Scientist: The target is TsaE, a bacterial tRNA threonylcarbamoyladenosine biosynthesis protein: MLAFIQTWRELKINKKSIKGTIEETQNLAYEISNNISGGHLILLNGEMGSGKTQFVKFLCENLDVMNIVSSPSFLILNKYQTRKKFDIFHFDFYRLQDTRDLVEIGFFEILESNDALVIIEWADMFRELFLNKKNIIDIYFNFIKDNINLREITVTR

The starting design is a 64-residue minibinder: MIFYFEGYDEQLLERTEDGNTTTEIYRYIHPETGDTIIVIIIITDDDDGRETITIRIRDIPAQQ

Predicted structure:
């Protein structure tokens, strides 16, 4: 587990040689944040350490979020406050065993709200929940095995 | 363009349009170190009105 998380730390520590990785995530998050509002759904997938939570931090920074942004992997959900006309709900499905647990925290009511921006890390674990949803921004953070200088981000919207 | 790399000079190397797909290739060169970043952006519009953007990034450190 710690080795997977170390990729992000290595990039930050070794800033000169891999500086572009952080800036590319920041650029993407800022571009997306300028074009979203309540009612949008952002799905984030990629291996551990691929940049999903860093993307959420940059996104929330540009949306004037005052809270500390972190992955809610053991809590499943964090809610953030912003001056925008919507609330931000940040889910992480990594530890989710059964979608029935989502009922108890009000996930489905949140998902249908026009006053909620919903962000989900590890969304592919229960992709079927989103089959009929509109306003989805679907993001994959890929890196190429055996080539640390090459990575790929795919955005569908 | 949505990409900015602080301290790097940007150059568009290629832009092609072929049907529903646009491809752009950018080169970013740091003038002091020679470090290079190649960014390939592929934009595809599908029949459902969805847009897919693929961003491939390759770091090429300057050789010493």
């Amino acid at each position: 587990m710690l080795a997977f998380i170390q990729t992000w730390r290595e990039l930050k520590i070794n800033k000169k040689s891999i500086k572009g990785t952080i800036e590319e995530t920041q650029n993407l998050a800022y571009e997306i944040s300028n074009n979203i509002s309540g009612g949008h759904l952002i799905l984030l997938n990629g291996e551990m350490g691929s940049g999903k939570t860093q993307f959420v931090k940059f996104l929330c920074e540009n949306l004037d979020v005052m809270n500390i942004v972190s992955s809610p992997s053991f809590l499943i959900l964090n809610k953030y406050q912003t001056r925008k006309k919507f609330d931000i709900f940040h889910f992480d499905f990594y530890r989710l065993q059964d979608t029935r647990d989502l009922v108890e925290i009000g996930f489905f009511e949140i998902l249908e709200s026009n006053d909620a921006l919903v962000i989900i890390e590890w969304a592919d674990m229960f992709r079927e929940l989103f089959l009929n949803k509109k306003n989805i921004i679907d993001i994959y953070f890929n890196f190429i095995k055996d080539n640390i200088n090459l990575r790929e981000i795919t955005v569908t919207r | 363009m949505i990409f900015y790399f602080e301290g790097y000079d940007e150059q568009l190397l290629e832009r092609t349009e072929d049907g529903n797909t646009t491809t752009e290739i950018y080169r970013y060169i740091h003038p002091e170190t020679g470090d290079t970043i190649i960014v390939i952006i592929i934009i595809t519009d599908d029949d459902d009105g969805r847009e897919t953007i693929t961003i491939r990034i390759r770091d090429i450190p300057a050789q010493q």

Where do they meet?

Colleague: The binder's fourth strand pairs with the target's C-terminal strand, forming backbone hydrogen bonds between target Asn149 and Arg157. Alongside, the binder's first helix rests on a target helix bearing Gly20, Glu23, Glu24 and Asn27. Every structure and outcome here is a prediction, with no affinity measurement behind it.

Scientist: What does E51Q do in the first round?

Colleague: Computed binding is essentially unchanged, so the starting design stays. Binder Glu51, in the pairing strand, has both a backbone hydrogen bond and a salt bridge to target Arg157. Glutamine keeps only the backbone bond, while binder Arg50 gains a hydrogen bond to the backbone of target Ile136. The charge at 51 seems dispensable.

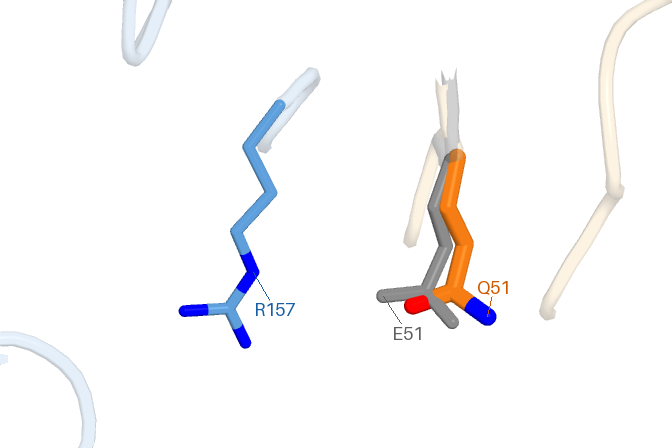
E51Q beside target Arg157, with the old side chain gray, the new one orange and target residues blue. These views use one predicted model apiece and draw its polar contacts as dashes; the text counts only contacts that most of the models share.

Scientist: And E51F at the same position?

Colleague: It is predicted to bind far worse. An aromatic ring replaces the carboxylate that meets target Arg157, and the binder can no longer be placed reliably. Since glutamine is tolerated, bulk or hydrophobicity is a likelier cause than the missing charge.

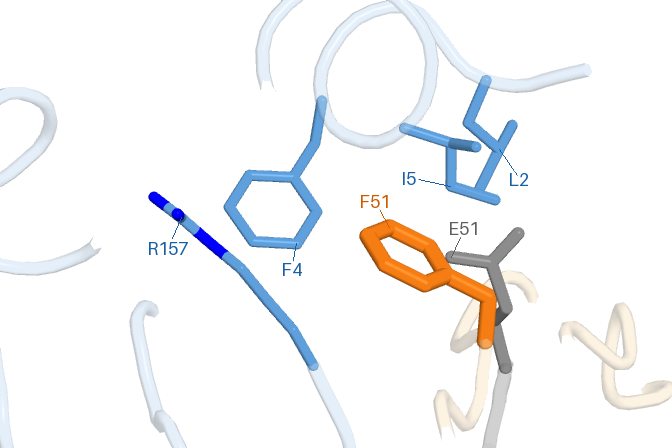
E51F with target Leu2, Phe4, Ile5 and Arg157.

Scientist: What about T54A, midway along that strand?

Colleague: Computed binding goes down, and the pose becomes uncertain. Binder Thr54 rests against target Glu152. Alanine offers less surface, and it favors strands less than a beta-branched threonine does; either could matter.

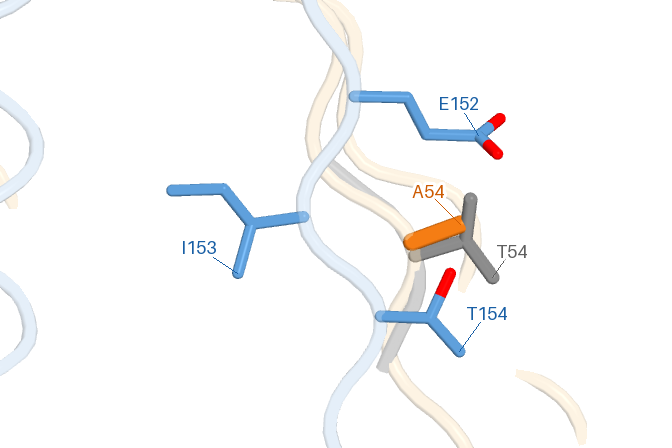
T54A opposite target Glu152, Ile153 and Thr154.

Scientist: How does E6R fare in the binder's first helix?

Colleague: It is about level by the score and is not kept. Binder Glu6 lies near the like-charged target Glu23. Arginine removes that pairing and makes a hydrogen bond to Glu23 involving the backbone, while the binder shifts and its Pro61 meets target Lys16. Relieving an apparent repulsion brings no net gain here.

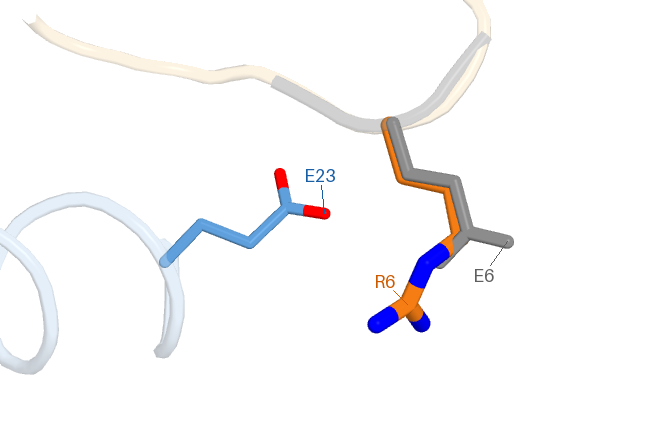
E6R near target Glu23, with the old binder superimposed on the new pose.

Scientist: What happens with E51L?

Colleague: Leucine is predicted to impair binding severely, leaving no dependable pose. Like phenylalanine, it cannot offer target Arg157 a polar side chain as glutamate does. That suggests hydrophobic groups suit this end of the strand poorly, even without a ring.

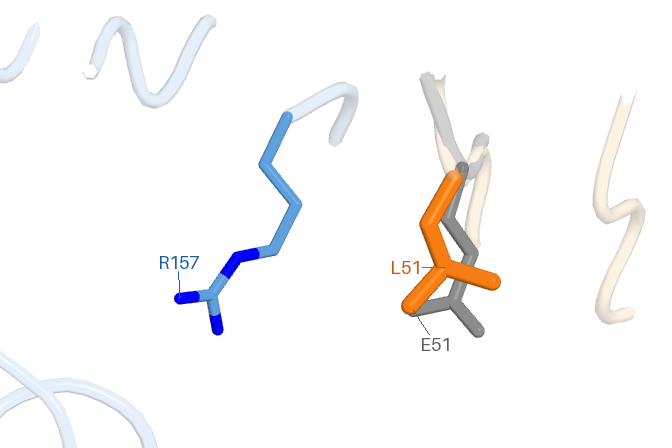
E51L next to target Arg157.

Scientist: And the pair G49Q+R58K?

Colleague: Predicted binding stays about the same, so neither change is adopted. The two lie at opposite ends of the pairing strand. Binder Gly49 only grazes target Arg157, and glutamine finds no lasting partner. Binder Arg58 brushes target Asn149 and Leu150, whereas lysine settles against Leu150.

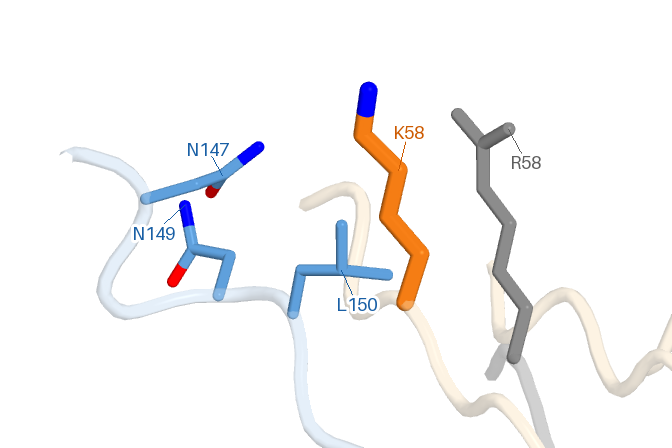
R58K among target Asn147, Asn149 and Leu150.

Scientist: What comes of G49Y+R50Q?

Colleague: The pair is far inferior by the score, with no trustworthy placement. Binder Gly49 and Arg50 have only marginal contact around target Thr156 and Arg157, so lost contacts explain little. Tyrosine might restrict the backbone at the strand's start, or glutamine might be a poor substitute for arginine, but the effects cannot be separated.

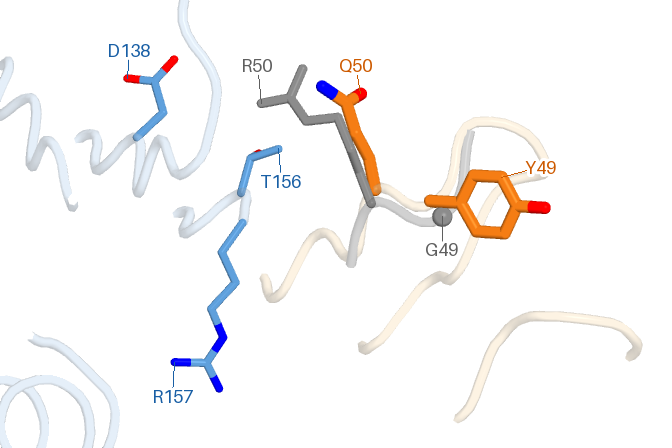
G49Y+R50Q near target Asp138, Thr156 and Arg157.

Scientist: How about R56N+I57R?

Colleague: Computed binding drops sharply, and the pose is unreliable. Binder Arg56 forms a salt bridge with target Glu152, which asparagine cannot do. Binder Ile57 lies against target Glu24 and Arg151 and pairs with the Arg151 backbone; arginine would bring a long, charged chain into that space. Either change could be responsible.

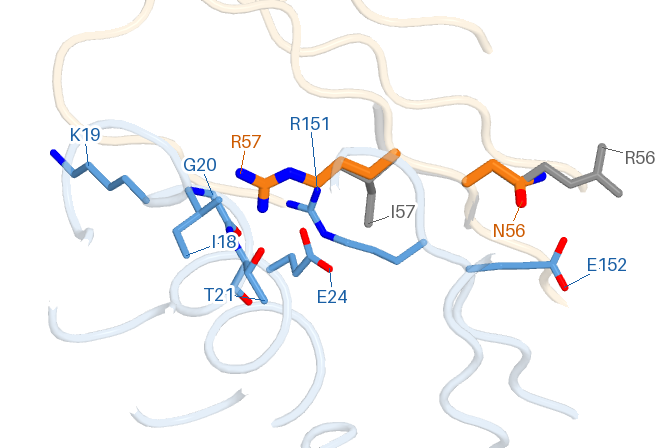
R56N+I57R superimposed on the earlier design's pose, with target residues including Glu24, Arg151 and Glu152.

Scientist: What does R50A do alone?

Colleague: It is predicted to bind worse, and its placement is doubtful. Binder Arg50 makes only glancing contact with target Thr156 and Arg157, so the contacts hardly account for this. A long side chain may support this end of the strand in a way alanine cannot.

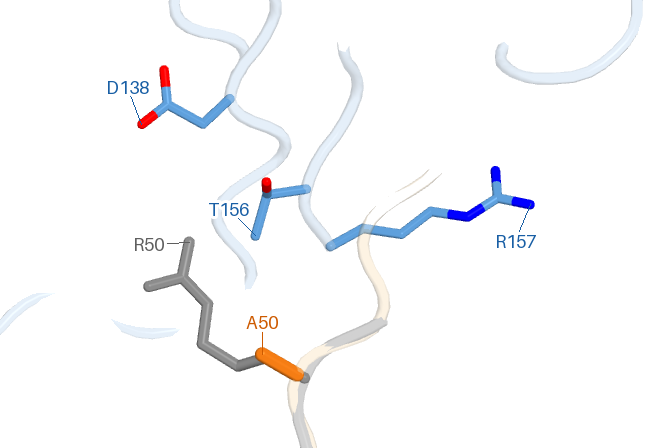
R50A with target Asp138, Thr156 and Arg157.

Scientist: And reversing a charge with R58E?

Colleague: Computed binding goes up, making this the best design so far. Glutamate lies against target Leu150, which arginine only skims. In the binder's first helix, Met1 now reaches target Phe4 and Tyr4 reaches target Lys12. Lysine at 58 also meets Leu150, with no gain in its paired round, so the negative charge may contribute, though no salt bridge shows how.

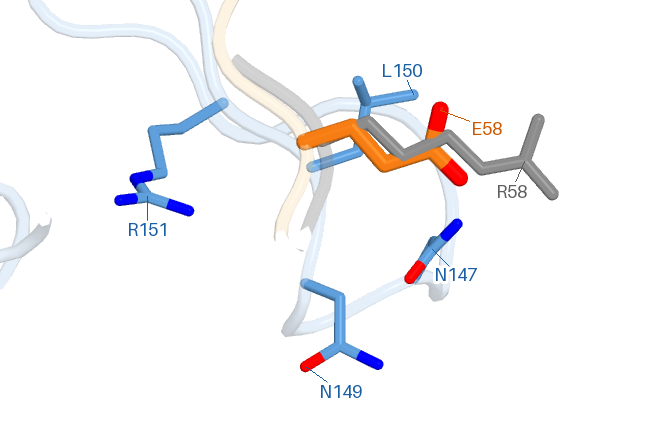
R58E with target Asn147, Asn149, Leu150 and Arg151, the old binder overlaid on the new pose.

Scientist: With Glu58 carried forward, what does E51S do?

Colleague: It is inferior by the score. In this design binder Glu51 holds target Arg157 through the backbone alone, and serine preserves that bond, so the contacts do not explain the decline. Taken together, the variants at 51 suggest a preference for a side chain that is both polar and fairly long.

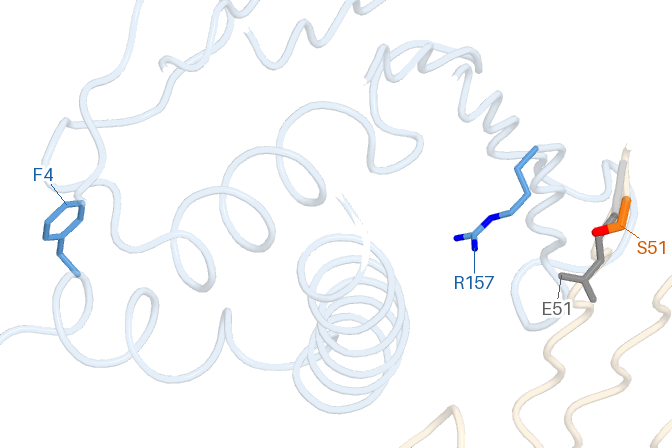
E51S near target Phe4 and Arg157.

Scientist: What about V39K, in the binder's third strand?

Colleague: It is predicted to improve binding and joins R58E in the best design so far. Valine has no consistent target contact, but lysine reaches target Glu24 and forms a salt bridge. The binder shifts: its Thr54 gains a hydrogen bond to target Thr154, and its Tyr4 one to target Asn27, while its Met1 and Phe3 lose packing. A long, positive side chain plausibly gives this acidic helix face a partner.

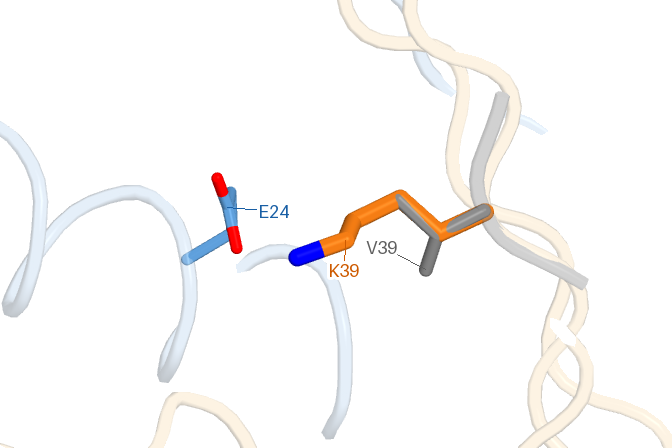
V39K and target Glu24.

Scientist: How does R50M compare?

Colleague: It makes no appreciable difference to predicted binding, so arginine stays. Binder Arg50 now rests on target Thr156 and Arg157, and methionine does likewise. Given the alanine result, length appears to count for more than charge.

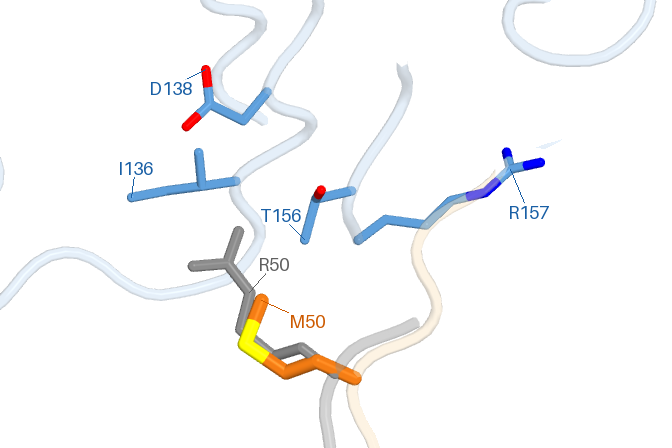
R50M with target Ile136, Asp138, Thr156 and Arg157.

Scientist: And methionine at 39, K39M?

Colleague: Computed binding goes down. The salt bridge to target Glu24 disappears, and methionine finds no stable contact. The binder moves, regaining packing through Met1 and Phe3 but losing some through Phe5, Ile55 and Arg56. Methionine is nearly as long as lysine, so this points to the positive charge as the useful feature.

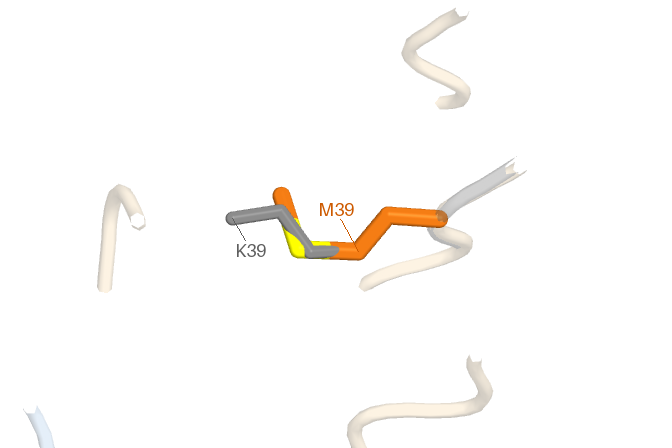
K39M with the old binder overlaid on the new pose and no target residue near enough to draw.

Scientist: What does I53P do?

Colleague: It is predicted to bind much worse, with no credible pose. Binder Ile53 pairs with the backbone of target Val155. Proline has no amide hydrogen to donate and fits strands poorly, so it probably breaks the pairing between the proteins.

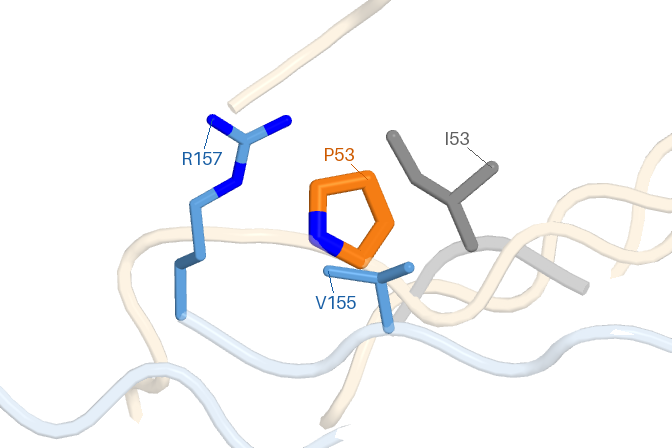
I53P superimposed on the earlier design's pose, beside target Val155 and Arg157.

Scientist: And F5H+I57E?

Colleague: Together they are predicted to impair binding greatly. Binder Phe5 lies on target Gly20 and Glu23, while histidine lies on Glu23 and Glu24. Binder Ile57 covers target Gly20, Thr21 and Glu24. Glutamate keeps the backbone bond to target Arg151 but loses Gly20 and Thr21 and puts negative charge beside Glu24. Binder Asp59 also lets go of target Ile18 and Gly20. Repulsion is a plausible cause, though the histidine may share responsibility.

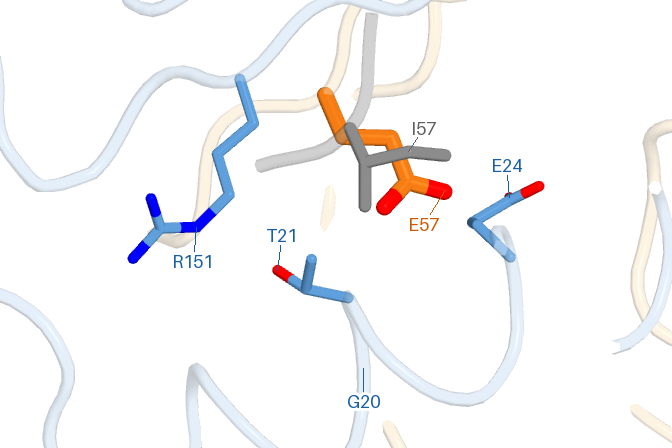
I57E with target Gly20, Thr21, Glu24 and Arg151.

Scientist: What is the outcome of E6K+I55L?

Colleague: The pair is superior by the score and becomes the best design so far. Binder Glu6 has no persistent contact by now, whereas Lys6 makes a backbone hydrogen bond with target Asn27. Leu55 keeps the pairing with target Ile153 but packs on target Leu28 instead of Glu24, a more natural hydrophobic match.

The pose shifts too. Binder Tyr8 and Tyr28 form hydrogen bonds to target Glu23 and Glu24 respectively, binder Phe5 leaves target Gly20 and Glu23, and binder Glu10 comes near the like-charged Glu24. Neither change can be credited alone.

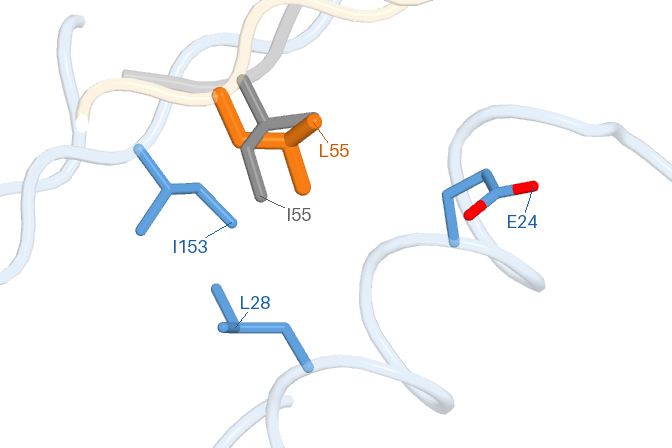
I55L with target Glu24, Leu28 and Ile153.

Scientist: Which design is best overall?

Colleague: The one carrying E6K+V39K+I55L+R58E. It is predicted to bind far better than the starting design, and its modelled interface is confident.

Its sequence is: MIFYFKGYDEQLLERTEDGNTTTEIYRYIHPETGDTIIKIIIITDDDDGRETITLRIEDIPAQQ

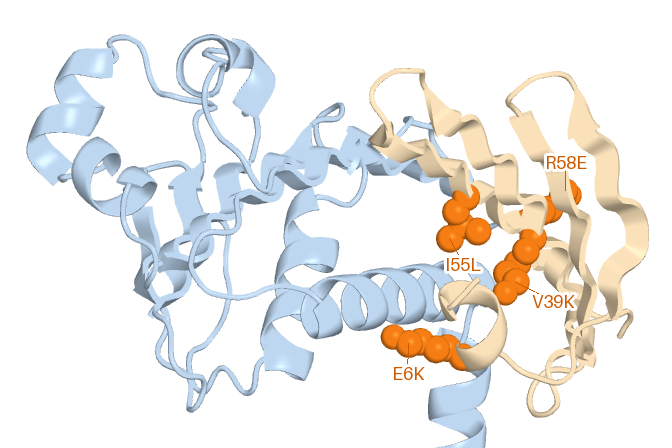
The final complex, with the target pale blue, the binder pale orange and side chains that differ from the start as orange spheres.

Scientist: So what does this target want from a binder?

Colleague: The predictions favor an unbroken strand, with binder positions 51, 53, 55, 57 and 59 pairing with the backbone of target Arg157, Val155, Ile153, Arg151 and Asn149. Along it, they favor a long side chain at 50, glutamate or glutamine at 51, threonine at 54 and glutamate at 58. The best design also places hydrophobic residues at 55 and 57 against the target helix and Arg56 against target Glu152, though those positions are varied only in paired changes.

At the acidic helix face, the predictions favor a positive side chain at binder 39 reaching target Glu24, and the best design surrounds it with tyrosine hydrogen bonds to Glu23 and Glu24. They disfavor proline at 53, hydrophobic residues or serine at 51, alanine at 50 or 54, an uncharged residue at 39 and, less certainly, either charge at 57.